Fitting a nanobody to a mixed surface on a YlxR family protein

A surface that mixes oily and charged groups poses a chemical problem for any binder. Covering nonpolar side chains is favorable, but polar groups buried along with them lose their water and need new partners. The site studied here, on a YlxR family protein from Gleimia hominis, was such a surface, with aliphatic and aromatic residues lying among acids and amides. The binder was a nanobody of 114 residues.

Target sequence: MSPVYTDRNVPVRTCVGCRRRKPASDMVRYVWDASAQTVVLDSARKRPGRGAWMCDDPKCQQRAERTRAFNRAFRL

Starting nanobody: DVQLQESGGGLVQAGGSLRLSCAASGSVSRFPVMGWWRQAPGKEREFVARITSEGSTLLADSVKGRFTISIDSAENTLALQMNRLKPEDTAVYYCFAFSVDMYWGQGTQVTVSS

Nothing was measured: the structures were predicted, and every effect on binding was judged from a model's assessment of the interface. Residues are numbered sequentially along each chain, without an antibody numbering scheme.

At the start, the binder's CDR3 laid Phe98 against target Tyr30 and Phe70, and Val100 against target Trp32, Val39, Phe70, Asn71 and Leu76. CDR1 and CDR2 met target Leu41, CDR2 also reached target Ser43 and Asp56, and framework residues Trp37 and Phe47 rested on target Pro58.

Trial 1 changed the binder's Leu58 to Pro in CDR2 and Ser99 to Asn in CDR3. The leucine had grazed target Asp56 and Pro58, and the serine had hydrogen-bonded to target Thr38. The variant scored below the starting design. It could not be placed reliably on the target, so its contacts were unknown. Proline's backbone constraint or asparagine's extra bulk could have been responsible.

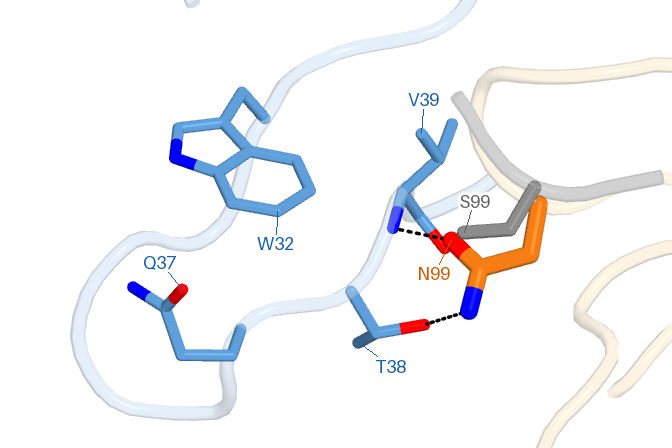
Binder Ser99 to Asn near target Trp32, Gln37, Thr38 and Val39, with the old side chain gray, the new one orange and target residues blue. The close-ups each come from a single predicted structure, whose polar contacts are dashed; the discussion ignores those that don't recur across predictions.

Trial 2 shortened binder Glu54 to Asp in CDR2, where the glutamate had lain against target Leu41 and hydrogen-bonded to target Ser43. The substitution was predicted to be deleterious. Aspartate kept both interactions, but other binder contacts went: Thr52 with target Leu41, Phe98 with target Tyr30, and Trp104 with target Glu65. Phe98 now touched target Gln61. In this setting, the shorter acid may have shifted the whole binder.

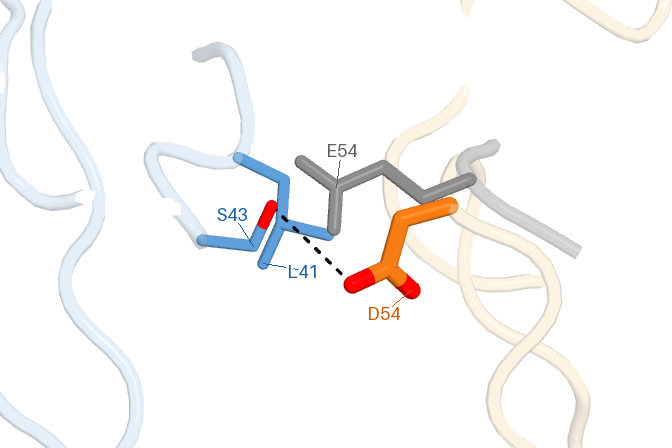
Binder Glu54 to Asp beside target Leu41 and Ser43.

In trial 3, binder Pro32 to Leu replaced a CDR1 residue nestled against target Val39 and Leu41. The result scored far below the start, and no dependable binding pose emerged. Both residues are nonpolar, so proline's compact shape or its restraint of the loop was probably what mattered.

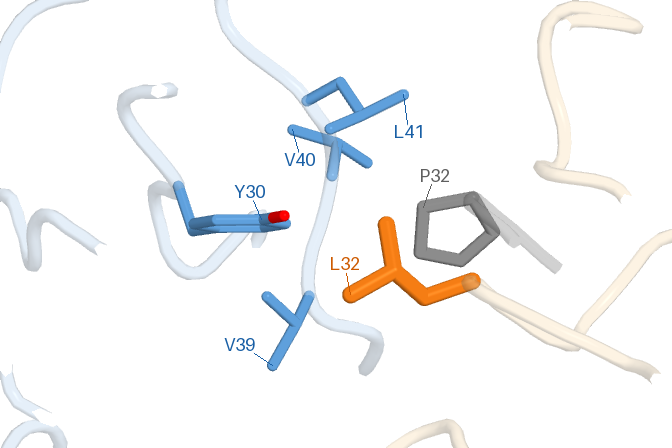
Binder Pro32 to Leu among target Tyr30, Val39, Val40 and Leu41.

Trial 4 paired Ser53 to Pro in the binder's CDR2 with Phe96 to Val in CDR3. The serine had brushed target Leu41, and the ring had leaned on target Gln61. Together they were predicted to be neutral, and the starting design was kept. Neither new residue held a steady contact. Binder Phe98 left target Tyr30 for target Met54 and Gln61, perhaps making up for the missing ring.

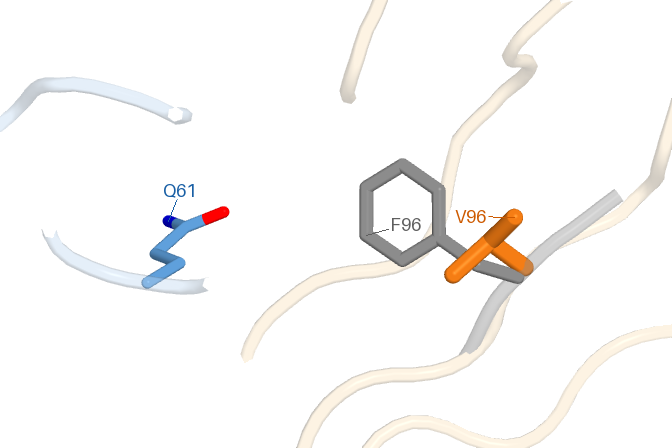
Binder Phe96 to Val near target Gln61.

Trial 5 combined binder Ser53 to Pro with Glu54 to Asp, at the CDR2 positions facing target Leu41 and Ser43. This pair scored below the best design so far. Proline now packed against Leu41, but aspartate only grazed Ser43, and binder Phe98 again left target Tyr30. Since Asp54 alone had been unfavorable, it was the likelier cause.

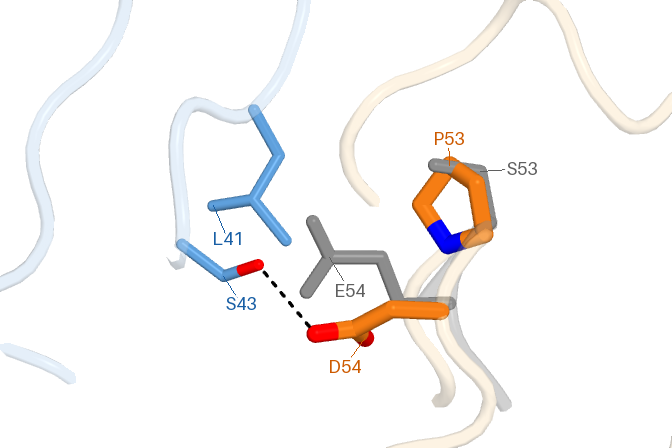
Binder Glu54 to Asp and Ser53 to Pro beside target Leu41 and Ser43.

Trial 6 introduced binder Arg50 to Phe in CDR2 and Phe96 to Met. The arginine had formed a salt bridge with target Asp56, while Phe96 had covered target Gln61. The combination was predicted to be strongly deleterious, and the pose became uncertain. A phenyl ring cannot donate a hydrogen bond to a carboxylate, so leaving Asp56 unpartnered was a plausible cause, although the methionine could have contributed.

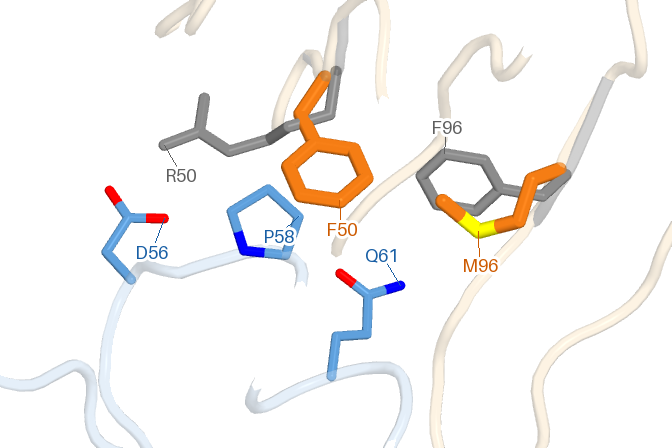
Binder Arg50 to Phe and Phe96 to Met, overlaid on the earlier design's pose, with target Asp56, Pro58 and Gln61.

Trial 7 made binder Thr52 to Lys in CDR2 and Phe98 to Ile. Threonine had touched target Leu41, and phenylalanine target Tyr30 and Phe70. The variant scored below the best design so far. Lysine kept Leu41 and added a salt bridge to target Asp56, while isoleucine met target Gln61 and Phe70 but missed Tyr30. Binder Val100 lost target Val39 and Asn71, and binder Glu54 lost its hydrogen bond. Poorer packing without the ring may have outweighed the new charge pair.

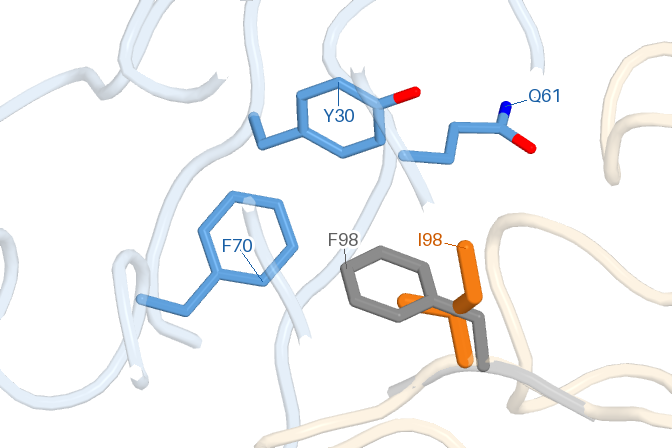
Binder Phe98 to Ile among target Tyr30, Gln61 and Phe70.

In trial 8, the binder's Leu58 to Ile accompanied Asp101 to Gly in CDR3. Leucine had lightly touched target Asp56 and Pro58, and aspartate had formed a salt bridge with target Arg68. The predicted effect was deleterious. Isoleucine only skimmed Asp56 and glycine made no lasting contact, while binder Val100 lost target Val39 and binder Trp104 lost target Glu65. Glycine may have loosened the loop, though the two substitutions could not be separated.

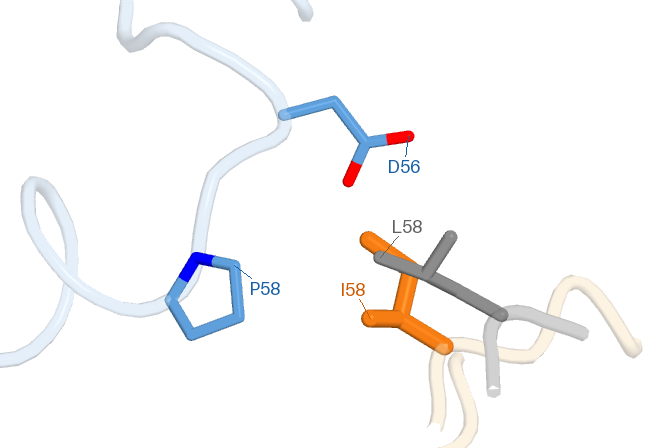
Binder Leu58 to Ile near target Asp56 and Pro58.

Trial 9 joined binder Thr52 to Arg with Glu54 to Asp. Both old residues had rested on target Leu41, and the glutamate had also bonded to target Ser43. The pair scored above the starting design and became the best design so far. Arginine packed against target Val28 and Leu41 and formed a salt bridge with target Asp56, while aspartate preserved the glutamate's contacts. Because Asp54 alone had been unfavorable, the gain probably came from arginine, whose long stem and charged tip suited an acid beside a nonpolar patch. Lysine had made the same bridge, but without reaching Val28 and in a design lacking Phe98.

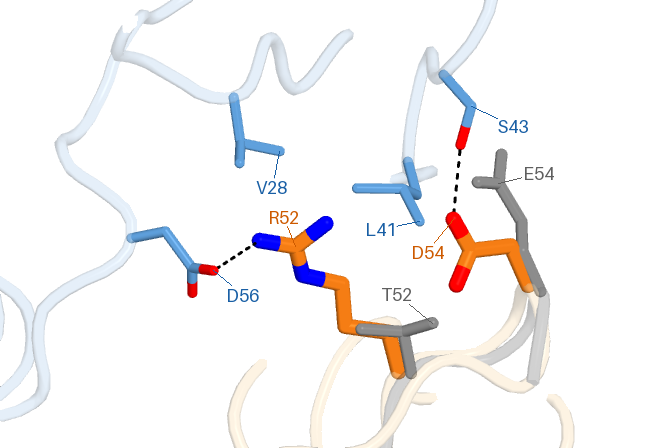
Binder Thr52 to Arg and Glu54 to Asp with target Val28, Leu41, Ser43 and Asp56.

With Arg52 and Asp54 carried forward, trial 10 tested binder Ser99 to Asp. The serine by now only brushed target Thr38, Val39 and Phe70. The substitution scored level with the best design so far and was not kept. Aspartate stayed lightly against Thr38 and Val39, and binder Arg52 lost target Val28. The added charge apparently found no partner.

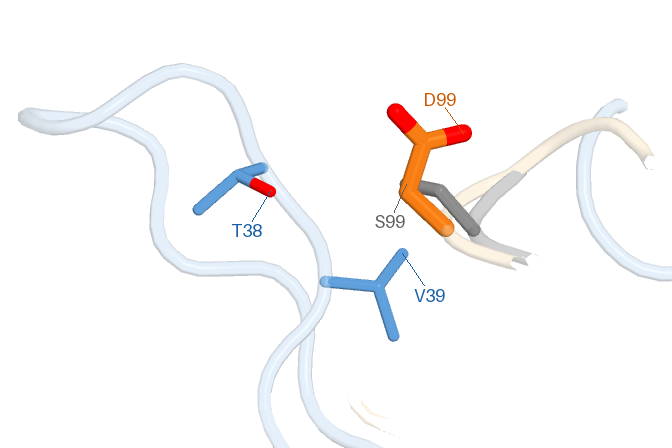
Binder Ser99 to Asp near target Thr38 and Val39.

Trial 11 enlarged binder Phe98 to Trp, at a point when the phenylalanine was packing only against target Phe70. This was predicted to be beneficial, and tryptophan was retained. The indole spanned target Tyr30, Val39, Gln61 and Phe70, although binder Phe96 lost Gln61 and binder Trp104 lost its hydrogen bond to target Glu65. The broader ring probably filled this largely nonpolar hollow more completely, consistent with the poorer showing of the isoleucine variant.

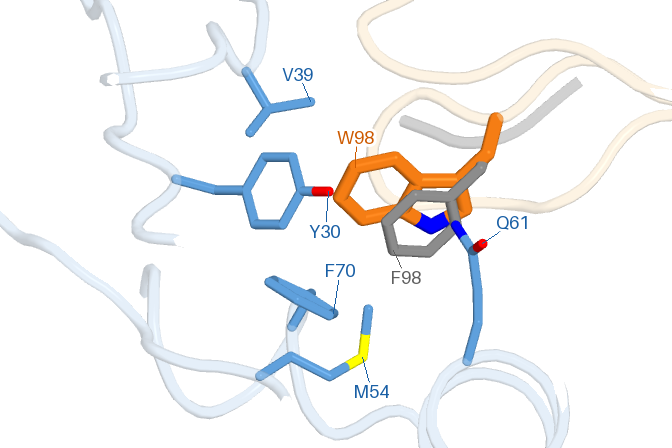
Binder Phe98 to Trp among target Tyr30, Val39, Met54, Gln61 and Phe70.

Trial 12 brought binder Arg50 to His together with Asp101 to Thr. Arg50 had been salt-bridged to target Asp56, and Asp101 now sat near the like charge of target Glu65. The variant scored above the best design so far, and both substitutions were carried forward. Histidine hydrogen-bonded to Asp56, threonine lightly touched target Glu65 and Asn71, and binder Leu58 shifted from target Pro58 to Asp56. With binder Arg52 supplying a countercharge, histidine may have sufficed where phenylalanine offered no polar bond. Threonine may have relieved repulsion without glycine's flexibility. Neither substitution was tested alone.

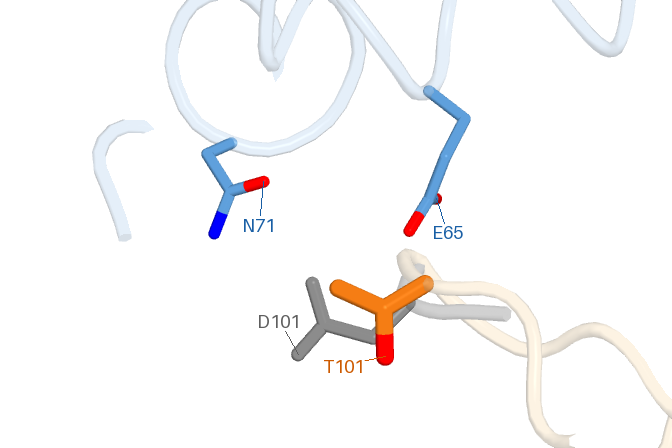
Binder Asp101 to Thr beside target Glu65 and Asn71.

Trial 13 changed binder Val33 to Glu in CDR1 and Ser99 to Asn. Valine had packed against target Tyr30, and serine had grazed target Thr38 and Val39. The prediction was strongly deleterious, with no trustworthy pose. Burying a carboxylate against the tyrosine could have been costly. However, Asn99 had also been present when the pose dissolved in trial 1, so it remained suspect, even though the similarly sized aspartate was tolerated.

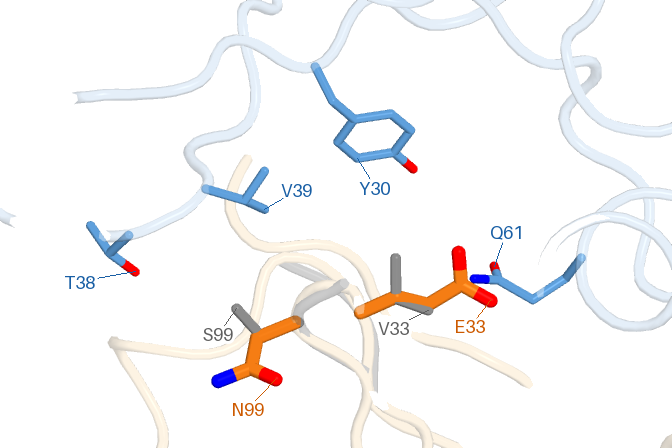
Binder Val33 to Glu and Ser99 to Asn, overlaid on the earlier design's pose, with target Tyr30, Thr38, Val39 and Gln61.

Trial 14 combined binder Ser53 to Val with Asp54 to Asn. The serine had just reached target Leu41, while the aspartate had packed against it and bonded to target Ser43. The design scored below the best design so far. Valine packed against Leu41 and asparagine kept the aspartate's interactions, so the contacts did not explain the decline.

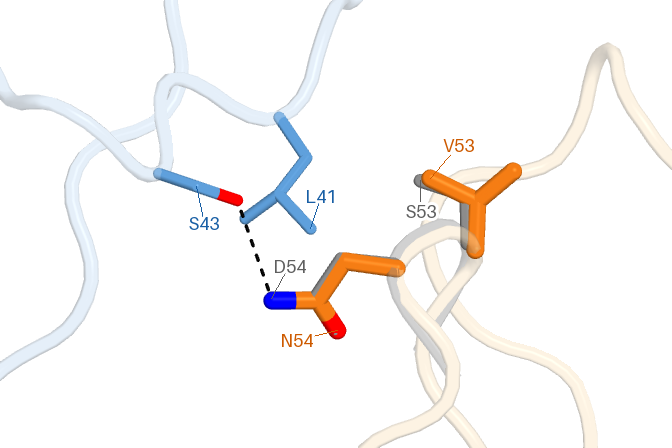
Binder Asp54 to Asn and Ser53 to Val beside target Leu41 and Ser43.

Trial 15 made binder Arg30 to Lys in CDR1 and Leu58 to Tyr. The arginine had skimmed target Thr38 and Val39, and the leucine had lain against target Asp56. The pair was predicted to be deleterious. Lysine kept the same light contacts, and tyrosine covered target Asp56 and Pro58. Meanwhile, binder Trp37 lost Pro58, and binder Val100 lost target Phe70 and Asn71, suggesting that the bulky ring had pushed the binder out of position.

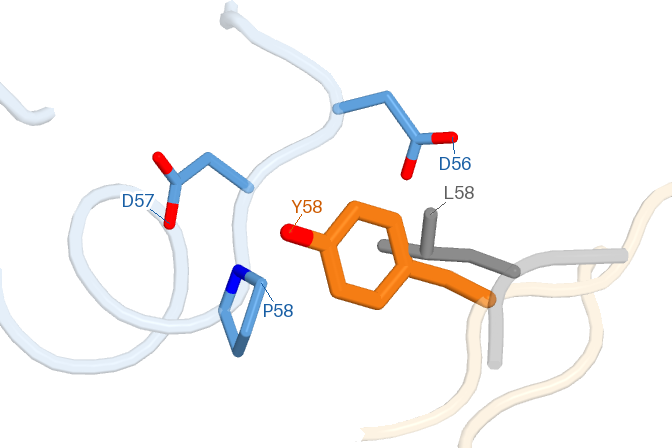
Binder Leu58 to Tyr near target Asp56, Asp57 and Pro58.

In trial 16, binder Phe31 to Tyr altered a CDR1 residue with no stable target contact. The substitution was predicted to be neutral and was left out. Tyrosine also stayed clear of the target, so its hydroxyl presumably had nothing to bind there.

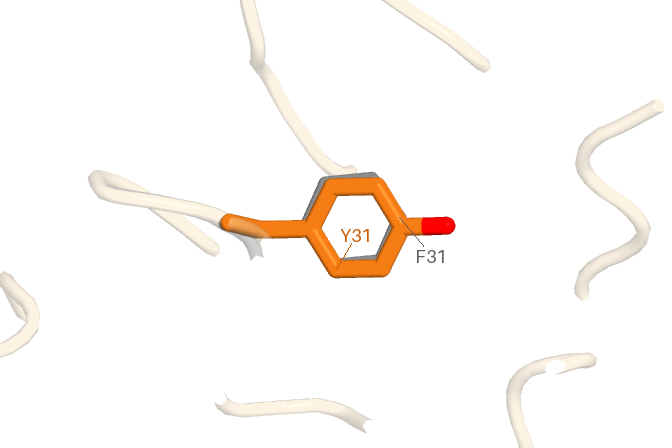
Binder Phe31 to Tyr, with no target residue close enough to be drawn.

Trial 17 changed binder Val33 to Thr, where the valine had packed against target Tyr30. It scored about the same as the best design so far, which stood. Threonine only brushed target Tyr30 and Gln61, and binder Met102 lost Gln61. A small, uncharged residue shaped like valine was apparently tolerated.

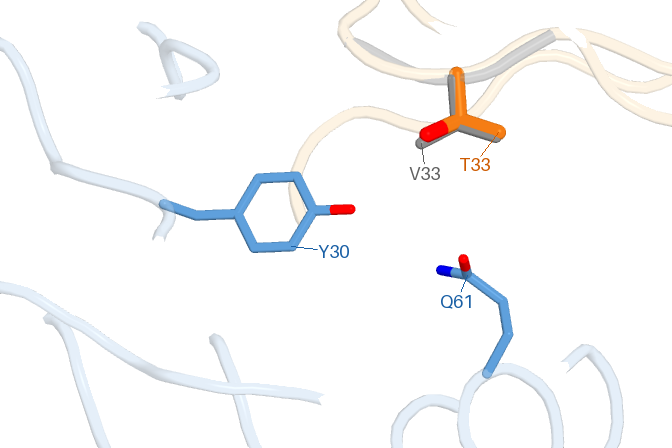
Binder Val33 to Thr near target Tyr30 and Gln61.

The overall best was the design from trial 12, carrying Arg50 to His, Thr52 to Arg, Glu54 to Asp, Phe98 to Trp and Asp101 to Thr. It scored far above the start, and its interface was predicted with confidence.

Final nanobody: DVQLQESGGGLVQAGGSLRLSCAASGSVSRFPVMGWWRQAPGKEREFVAHIRSDGSTLLADSVKGRFTISIDSAENTLALQMNRLKPEDTAVYYCFAWSVTMYWGQGTQVTVSS

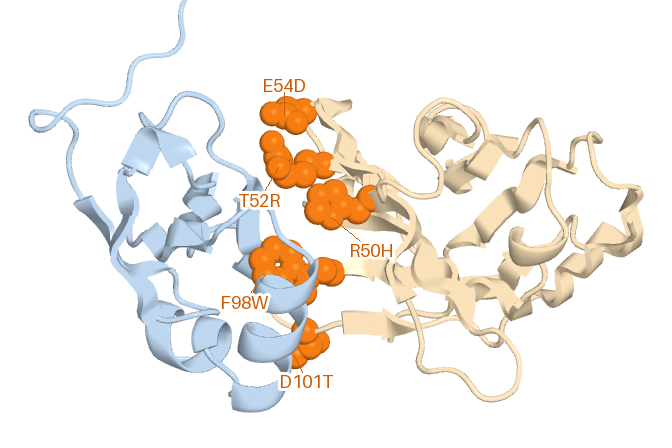
The final complex, with the target pale blue, the binder pale orange and the side chains that differ from the start as orange spheres.

The predictions favored a nonpolar core on the binder: a broad aromatic at 98 against target Tyr30, Val39 and Phe70, compact Pro32, and a small uncharged residue at 33. Binder Val100 beside that core, Met102 on target Gln61 and Glu65, and Trp37 and Phe47 on target Pro58 also carried the modelled interface, though none was varied. Around target Asp56 and Leu41, the favored binder combination was a hydrogen-bonding residue at 50, arginine at 52 and leucine at 58, with Asp54 reaching target Ser43. Near target Glu65, it had uncharged threonine at 101.

The clearest things to avoid in the binder were leucine at 32 and, without Arg52, aspartate at 54. Paired substitutions argued more tentatively against a smaller side chain at 98, a nonpolar ring at 50, an acid at 33, asparagine at 99, glycine at 101 and replacing Leu58.